The target is a STAS/SEC14 domain-containing protein from Paraglaciecola: MIEHGSFELEITGNVLILRAFDSWNYQTASRWVEETKELASHLKSNPWLCICDLTQWELATPDIHYAVLDLNLWLDENNLRYLAIVHNSALQKAVLQKSHEVFRNVEVEYFSNLDEGYAWLESVSSSLDSKNSKASNHL

The starting nanobody, numbered sequentially: QVQLAESGGGLVQPGGSLRLSCSASGGLSGLNIVGWYRQAPGKQRELVASILIPVPGSTNYADSVKGRFTISRDNVEKRVYLEMNNLKPEDTAVYYCNALRRGTRYWGQGTQVTVSS

All structures and binding effects here are computed rather than measured.

## Design 1

Q: The nanobody receives I33->L, V55->I and T104->S. Its I33 (CDR1) rests against target E38, L39 and H42, V55 (CDR2) meets target G13, and T104 (CDR3) has no lasting contact. If built, would this variant outbind the starting baseline?

A: Most likely, by a wide predicted margin, and it becomes the baseline. L33 keeps the same partners, I55 adds target I11, and S104 stays free. Binder R102 gains a backbone hydrogen bond with target L9, while G103 loses one to target R31. Better nonpolar packing may help, but no mutation is isolated.

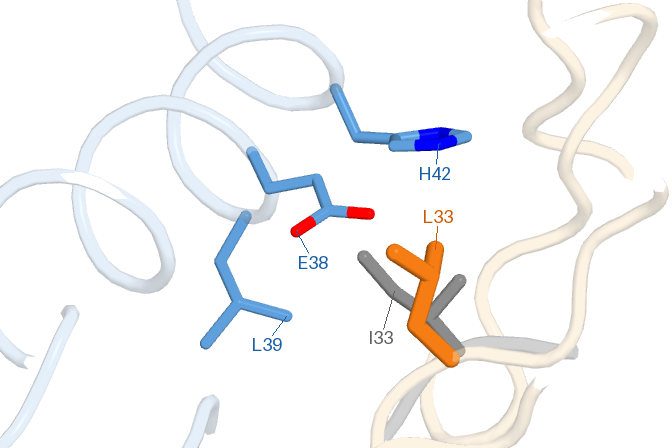
I33->L, with the old side chain gray, the new one orange, and target E38, L39 and H42 blue. Each close-up shows one of several predicted models, with close polar atoms joined by dashes; the text counts only contacts that most of the models share.

## Design 2

Q: G103 in CDR3 only grazes target F7, E8 and R31. Is G103->L predicted to strengthen or weaken binding?

A: It is predicted to weaken it greatly. No reliable binding arrangement emerges, perhaps because leucine needs room that glycine does not.

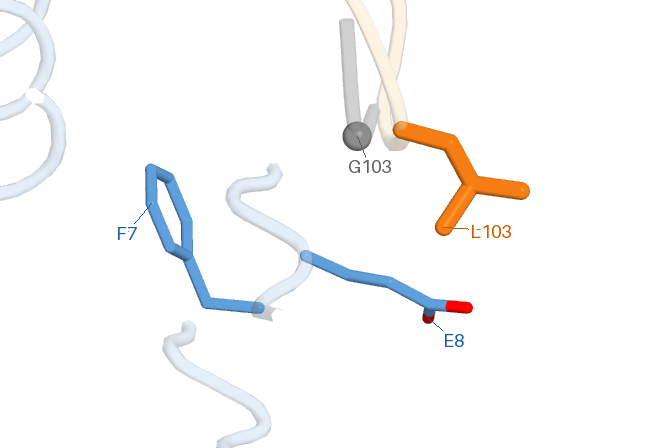
G103->L near target F7 and E8.

## Design 3

Q: N32 in CDR1 hydrogen-bonds to the backbone of target L9 and touches L39. What is the verdict on N32->D: tighter, looser or the same?

A: Tighter, as modelled, so D32 joins the baseline. It lies against target E10 and hydrogen-bonds to the I11 backbone. Binder G103 gains backbone hydrogen bonds with target L9 and R31, though binder I55 and R102 lose their packing on target I11 and E8, respectively. Aspartate accepts hydrogen bonds well, which may seat the loops better along this target strand.

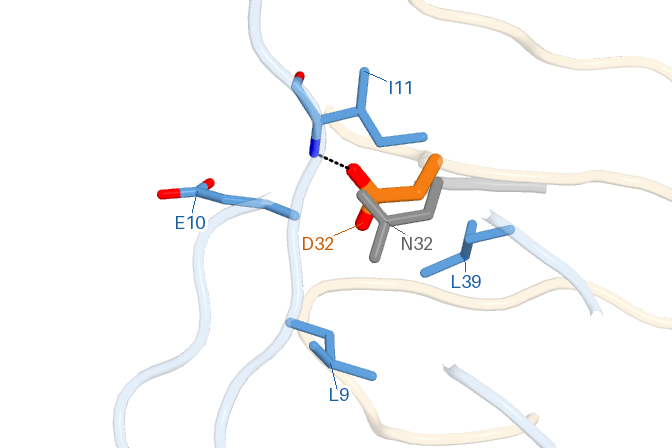
N32->D with target L9, E10, I11 and L39.

## Design 4

Q: The backbone of binder G103 now bonds to target L9 and R31. Is G103->L a stronger or weaker binder than this baseline?

A: Much weaker in the prediction, again without a dependable pose. The backbone probably sits too close to the target to accommodate leucine.

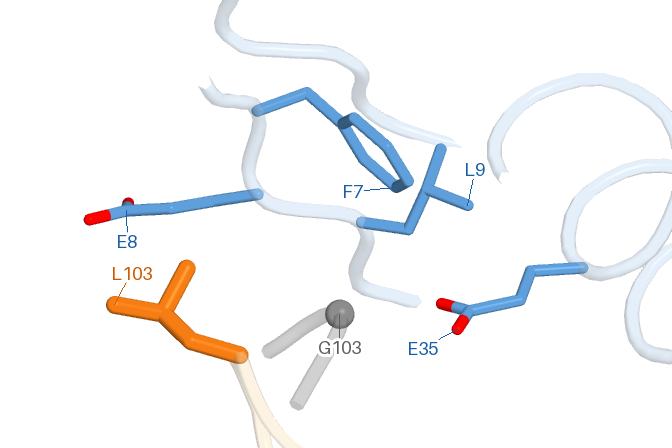
G103->L with target F7, E8, L9 and E35.

## Design 5

Q: Binder D32 contacts target E10 and the I11 backbone, and binder I55 touches target G13. If we introduce D32->Y and I55->R, does binding go down?

A: Yes, predicted binding drops sharply, and the nanobody cannot be placed with confidence. Tyrosine may forfeit aspartate's hydrogen bond, but either bulky replacement could be responsible.

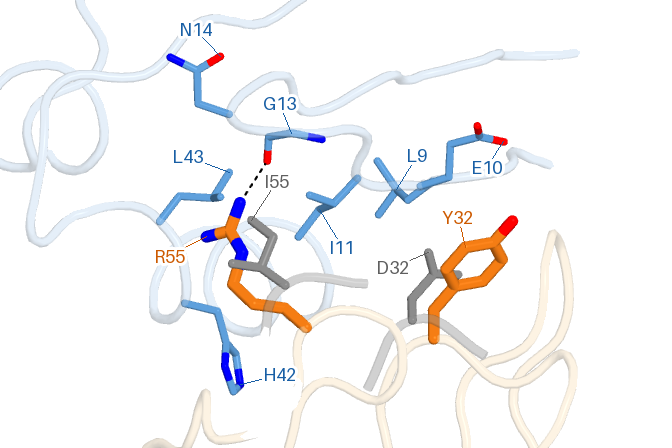
D32->Y and I55->R near target E10, I11 and G13.

## Design 6

Q: In CDR3, R102 forms a salt bridge with target E8 near the like-charged target R19, and G103 bonds to target L9 and R31. Would a variant with R102->D and G103->T beat the baseline?

A: Probably not; it is predicted to fall far short, with no settled pose. Aspartate could repel target E8, and threonine could crowd the neighboring strand.

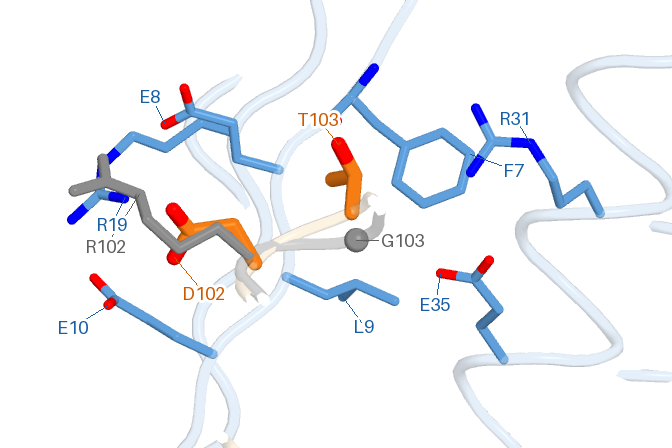
R102->D and G103->T overlaid on the baseline pose, near target E8, L9, R19 and R31.

## Design 7

Q: In CDR2, I55 rests on target G13 and T59 brushes target H42. Are I55->S and T59->N predicted to strengthen or weaken binding?

A: They are predicted to strengthen it, and both enter the baseline. S55 still touches target G13 and now hydrogen-bonds to its backbone, while N59 remains peripheral. Binder P54 and R102 gain packing on target I11 and E8, respectively, and binder S58 trades one hydrogen bond to target H42 for a backbone-to-backbone one. Serine's small polar side chain plausibly suits the target loop, though N59 may contribute.

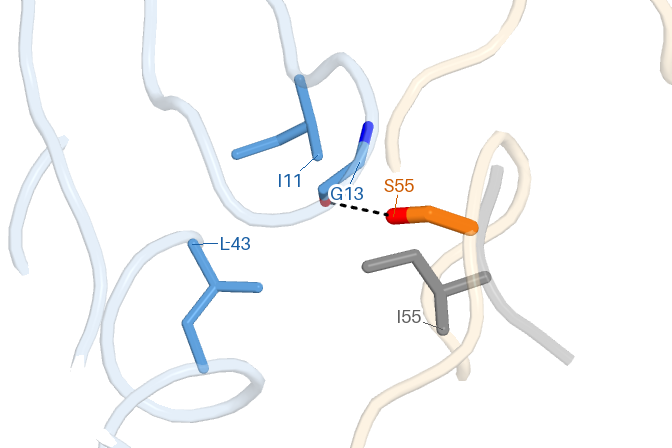
I55->S with target I11, G13 and L43.

## Design 8

Q: Binder R102 lies against target E8, close to R19. Does R102->N give tighter, looser or unchanged binding?

A: Far looser, by the prediction, with no trustworthy pose. Arginine's reach and positive charge beside target E8 apparently outweigh any repulsion from R19.

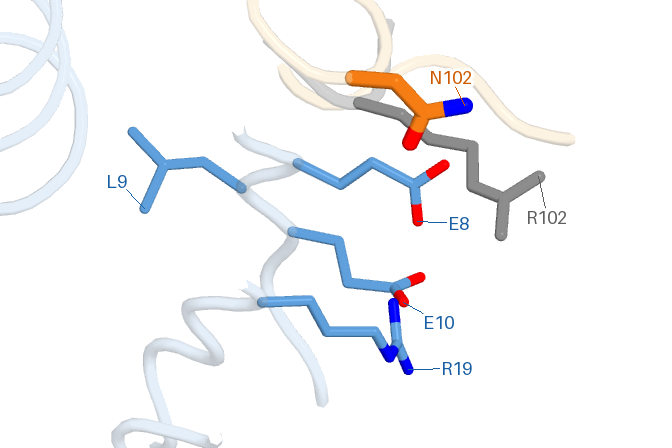
R102->N overlaid on the baseline pose, with target E8, L9, E10 and R19.

## Design 9

Q: Binder S58 and G103 hydrogen-bond through their backbones to target H42 and R31, respectively. Do S58->N and G103->Q make a stronger or weaker binder?

A: A much weaker one is predicted, and its placement is uncertain. Losing glycine fits the earlier leucine results, although N58 may also disturb the backbone near target H42.

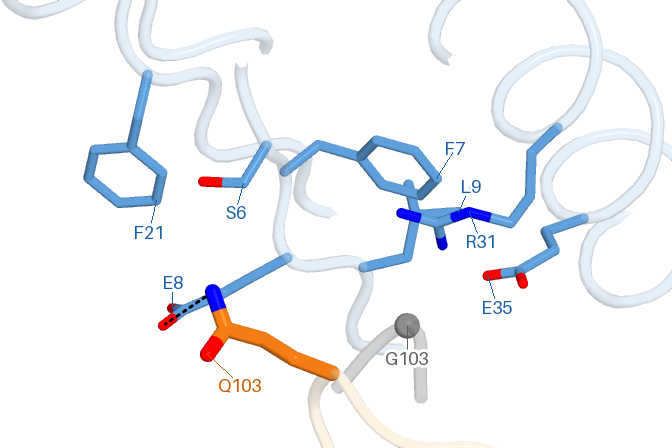
G103->Q near target F7, E8, L9 and R31.

## Design 10

Q: Binder L33 nestles against target E38, L39 and H42, while R105 in CDR3 forms a salt bridge with that E38. If we introduce L33->F and R105->F, does binding go down?

A: Yes, computed binding falls steeply, leaving no clear pose. F105 cannot form the salt bridge, and F33 may be too bulky against the target helix.

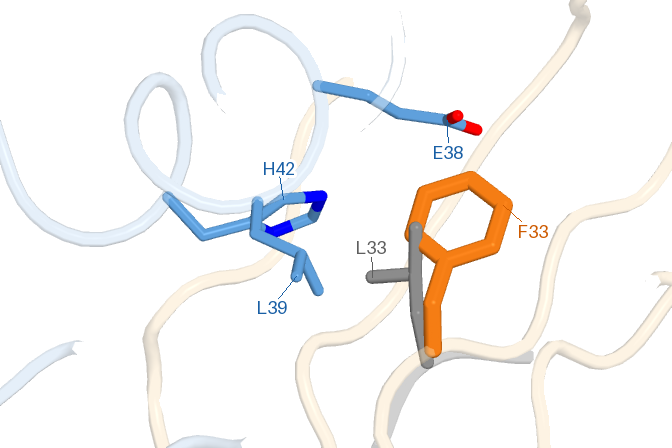
L33->F overlaid on the baseline pose, with target E38, L39 and H42.

## Design 11

Q: I51 in CDR2 scarcely reaches target H42, and binder G103 bonds to target R31. Would I51->H with G103->I outbind the baseline?

A: Probably not; predicted binding is far weaker. The nanobody shifts, with I103 against target E8 and E10 and H51 still marginal. Binder L47 and S50 pick up target E38, but D32 loses both its contacts and L33 leaves target H42. Isoleucine may lever CDR1 out of position, though its effect is not isolated.

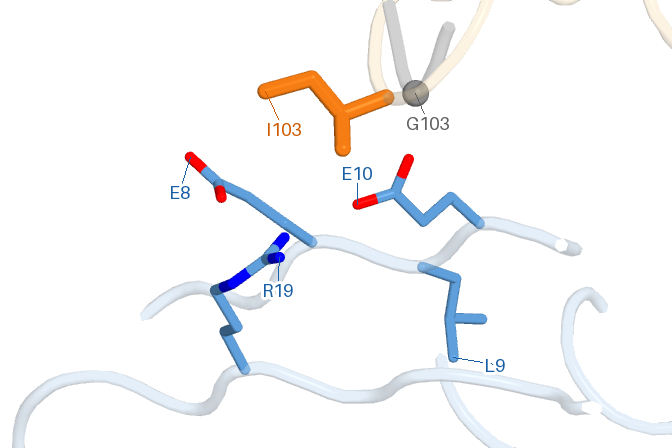
G103->I with the designs superimposed, near target E8, L9, E10 and R19.

## Design 12

Q: In CDR2, S50 hydrogen-bonds to target H42, which G57 only skims. Are S50->Y and G57->Y predicted to strengthen or weaken binding?

A: They are predicted to weaken it severely. No convincing complex results, possibly because two aromatic rings overcrowd the space around target H42.

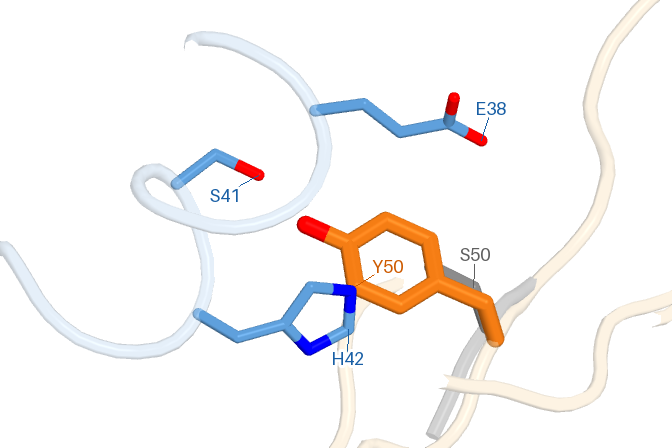
S50->Y overlaid on the baseline pose, with target E38, S41 and H42.

## Design 13

Q: Binder S50 and S58 both hydrogen-bond to target H42, and P54 in CDR2 touches target I11. What is the verdict on S50->G, P54->S and S58->V together?

A: Much looser predicted binding, with the pose unresolved. Removing the S50 hydroxyl and the rigid proline could loosen CDR2, but the three effects cannot be separated.

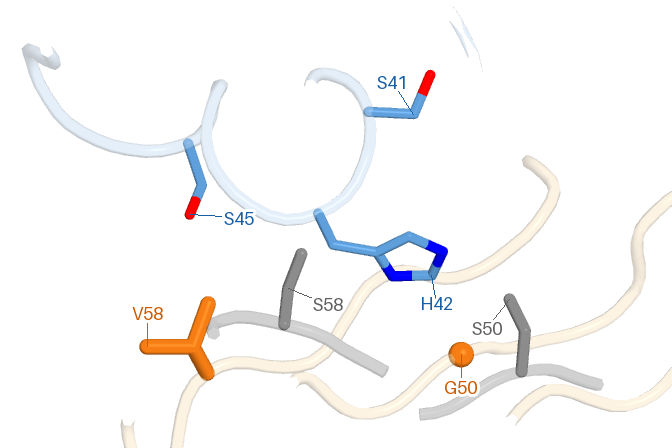
S58->V and S50->G with target S41, H42 and S45.

## Design 14

Q: Binder P54 touches target I11, S55 bonds to target G13, and R105 pairs with target E38. Is the variant with P54->A, S55->E and R105->I stronger or weaker than the baseline?

A: Far weaker, as computed, with no reliable contacts to inspect. The missing salt bridge is one plausible cost, and a poorer fit around target I11 and G13 is another.

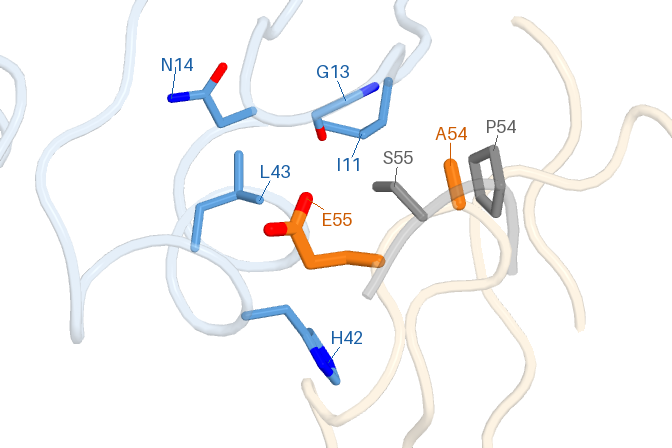
S55->E and P54->A overlaid on the baseline pose, near target I11, G13 and N14.

## Design 15

Q: L52 in CDR2 spans target I11 and H42, and binder P54 also meets I11. If we introduce L52->H and P54->G, does binding go down?

A: Yes, a large drop is predicted, and the docking is uncertain. Polar histidine and flexible glycine probably cover the nonpolar target I11 poorly.

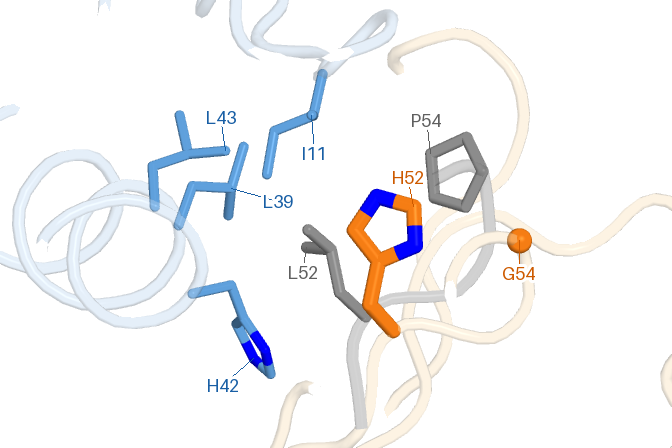
L52->H and P54->G with target I11, L39, H42 and L43.

## Design 16

Q: Binder S55 bonds to target G13, while L100 and R102 in CDR3 touch target L39 and E8, respectively. Would S55->R, L100->I and R102->D together beat the baseline?

A: Probably not; the variant is predicted to trail far behind. It adopts a different pose, where R55 touches target Y26 and forms a salt bridge with D63, I100 meets target L69 and L73, and the D102 backbone bonds to target K98. Charge reversal beside target E8 may disfavor the original site, though the other mutations could share the blame.

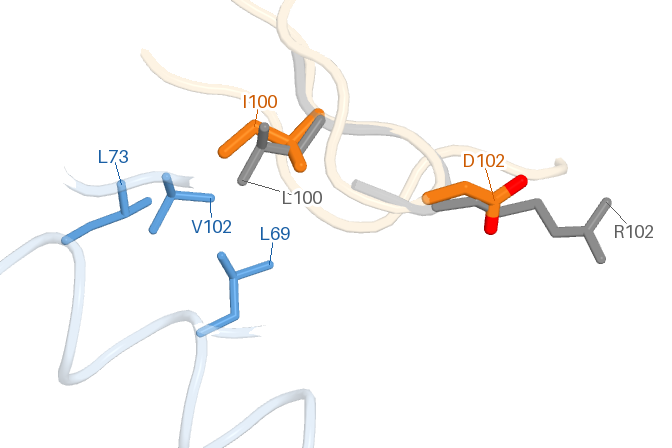
R102->D and L100->I with the designs superimposed, near target L69, L73 and V102.

## What the target wants

Design 7 is the best overall, with far stronger predicted binding than the start and a confidently modelled interface. It carries N32->D, I33->L, V55->S, T59->N and T104->S: QVQLAESGGGLVQPGGSLRLSCSASGGLSGLDLVGWYRQAPGKQRELVASILIPSPGSNNYADSVKGRFTISRDNVEKRVYLEMNNLKPEDTAVYYCNALRRGSRYWGQGTQVTVSS

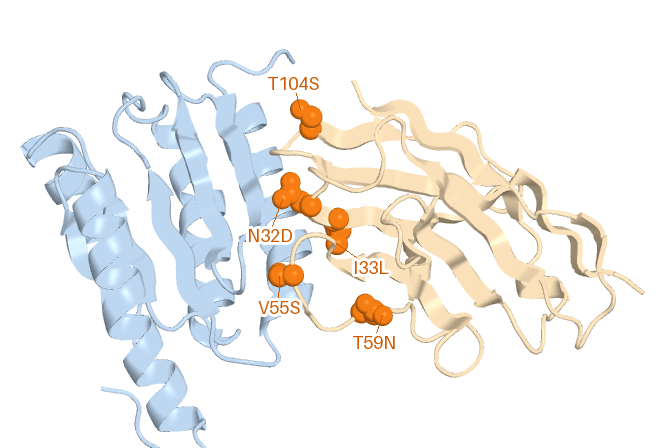
The final complex, with the target pale blue, the nanobody pale orange and side chains that differ from the start as orange spheres.

Along the target's E8 to G13 stretch, the predictions favor a binder with a long positive side chain at 102, aspartate at 32, nonpolar L52 and P54 over target I11, and a small hydrogen-bonding residue at 55. They also favor glycine at binder 103, whose backbone bonds to target R31.

Against the target helix bearing E38, L39 and H42, they favor aliphatic binder residues at 33 and 100 and a positive charge at 105. Binder S50, the S58 backbone and framework N60 hydrogen-bond to target H42, and framework Y37 to target E38.

Single mutations support D32, R102 and G103 directly, while the other preferences rest on combined mutations or modelled contacts. The predictions argue against adding a side chain at binder 103, removing the positive charge at 102 or 105, and crowding target H42 with aromatic rings.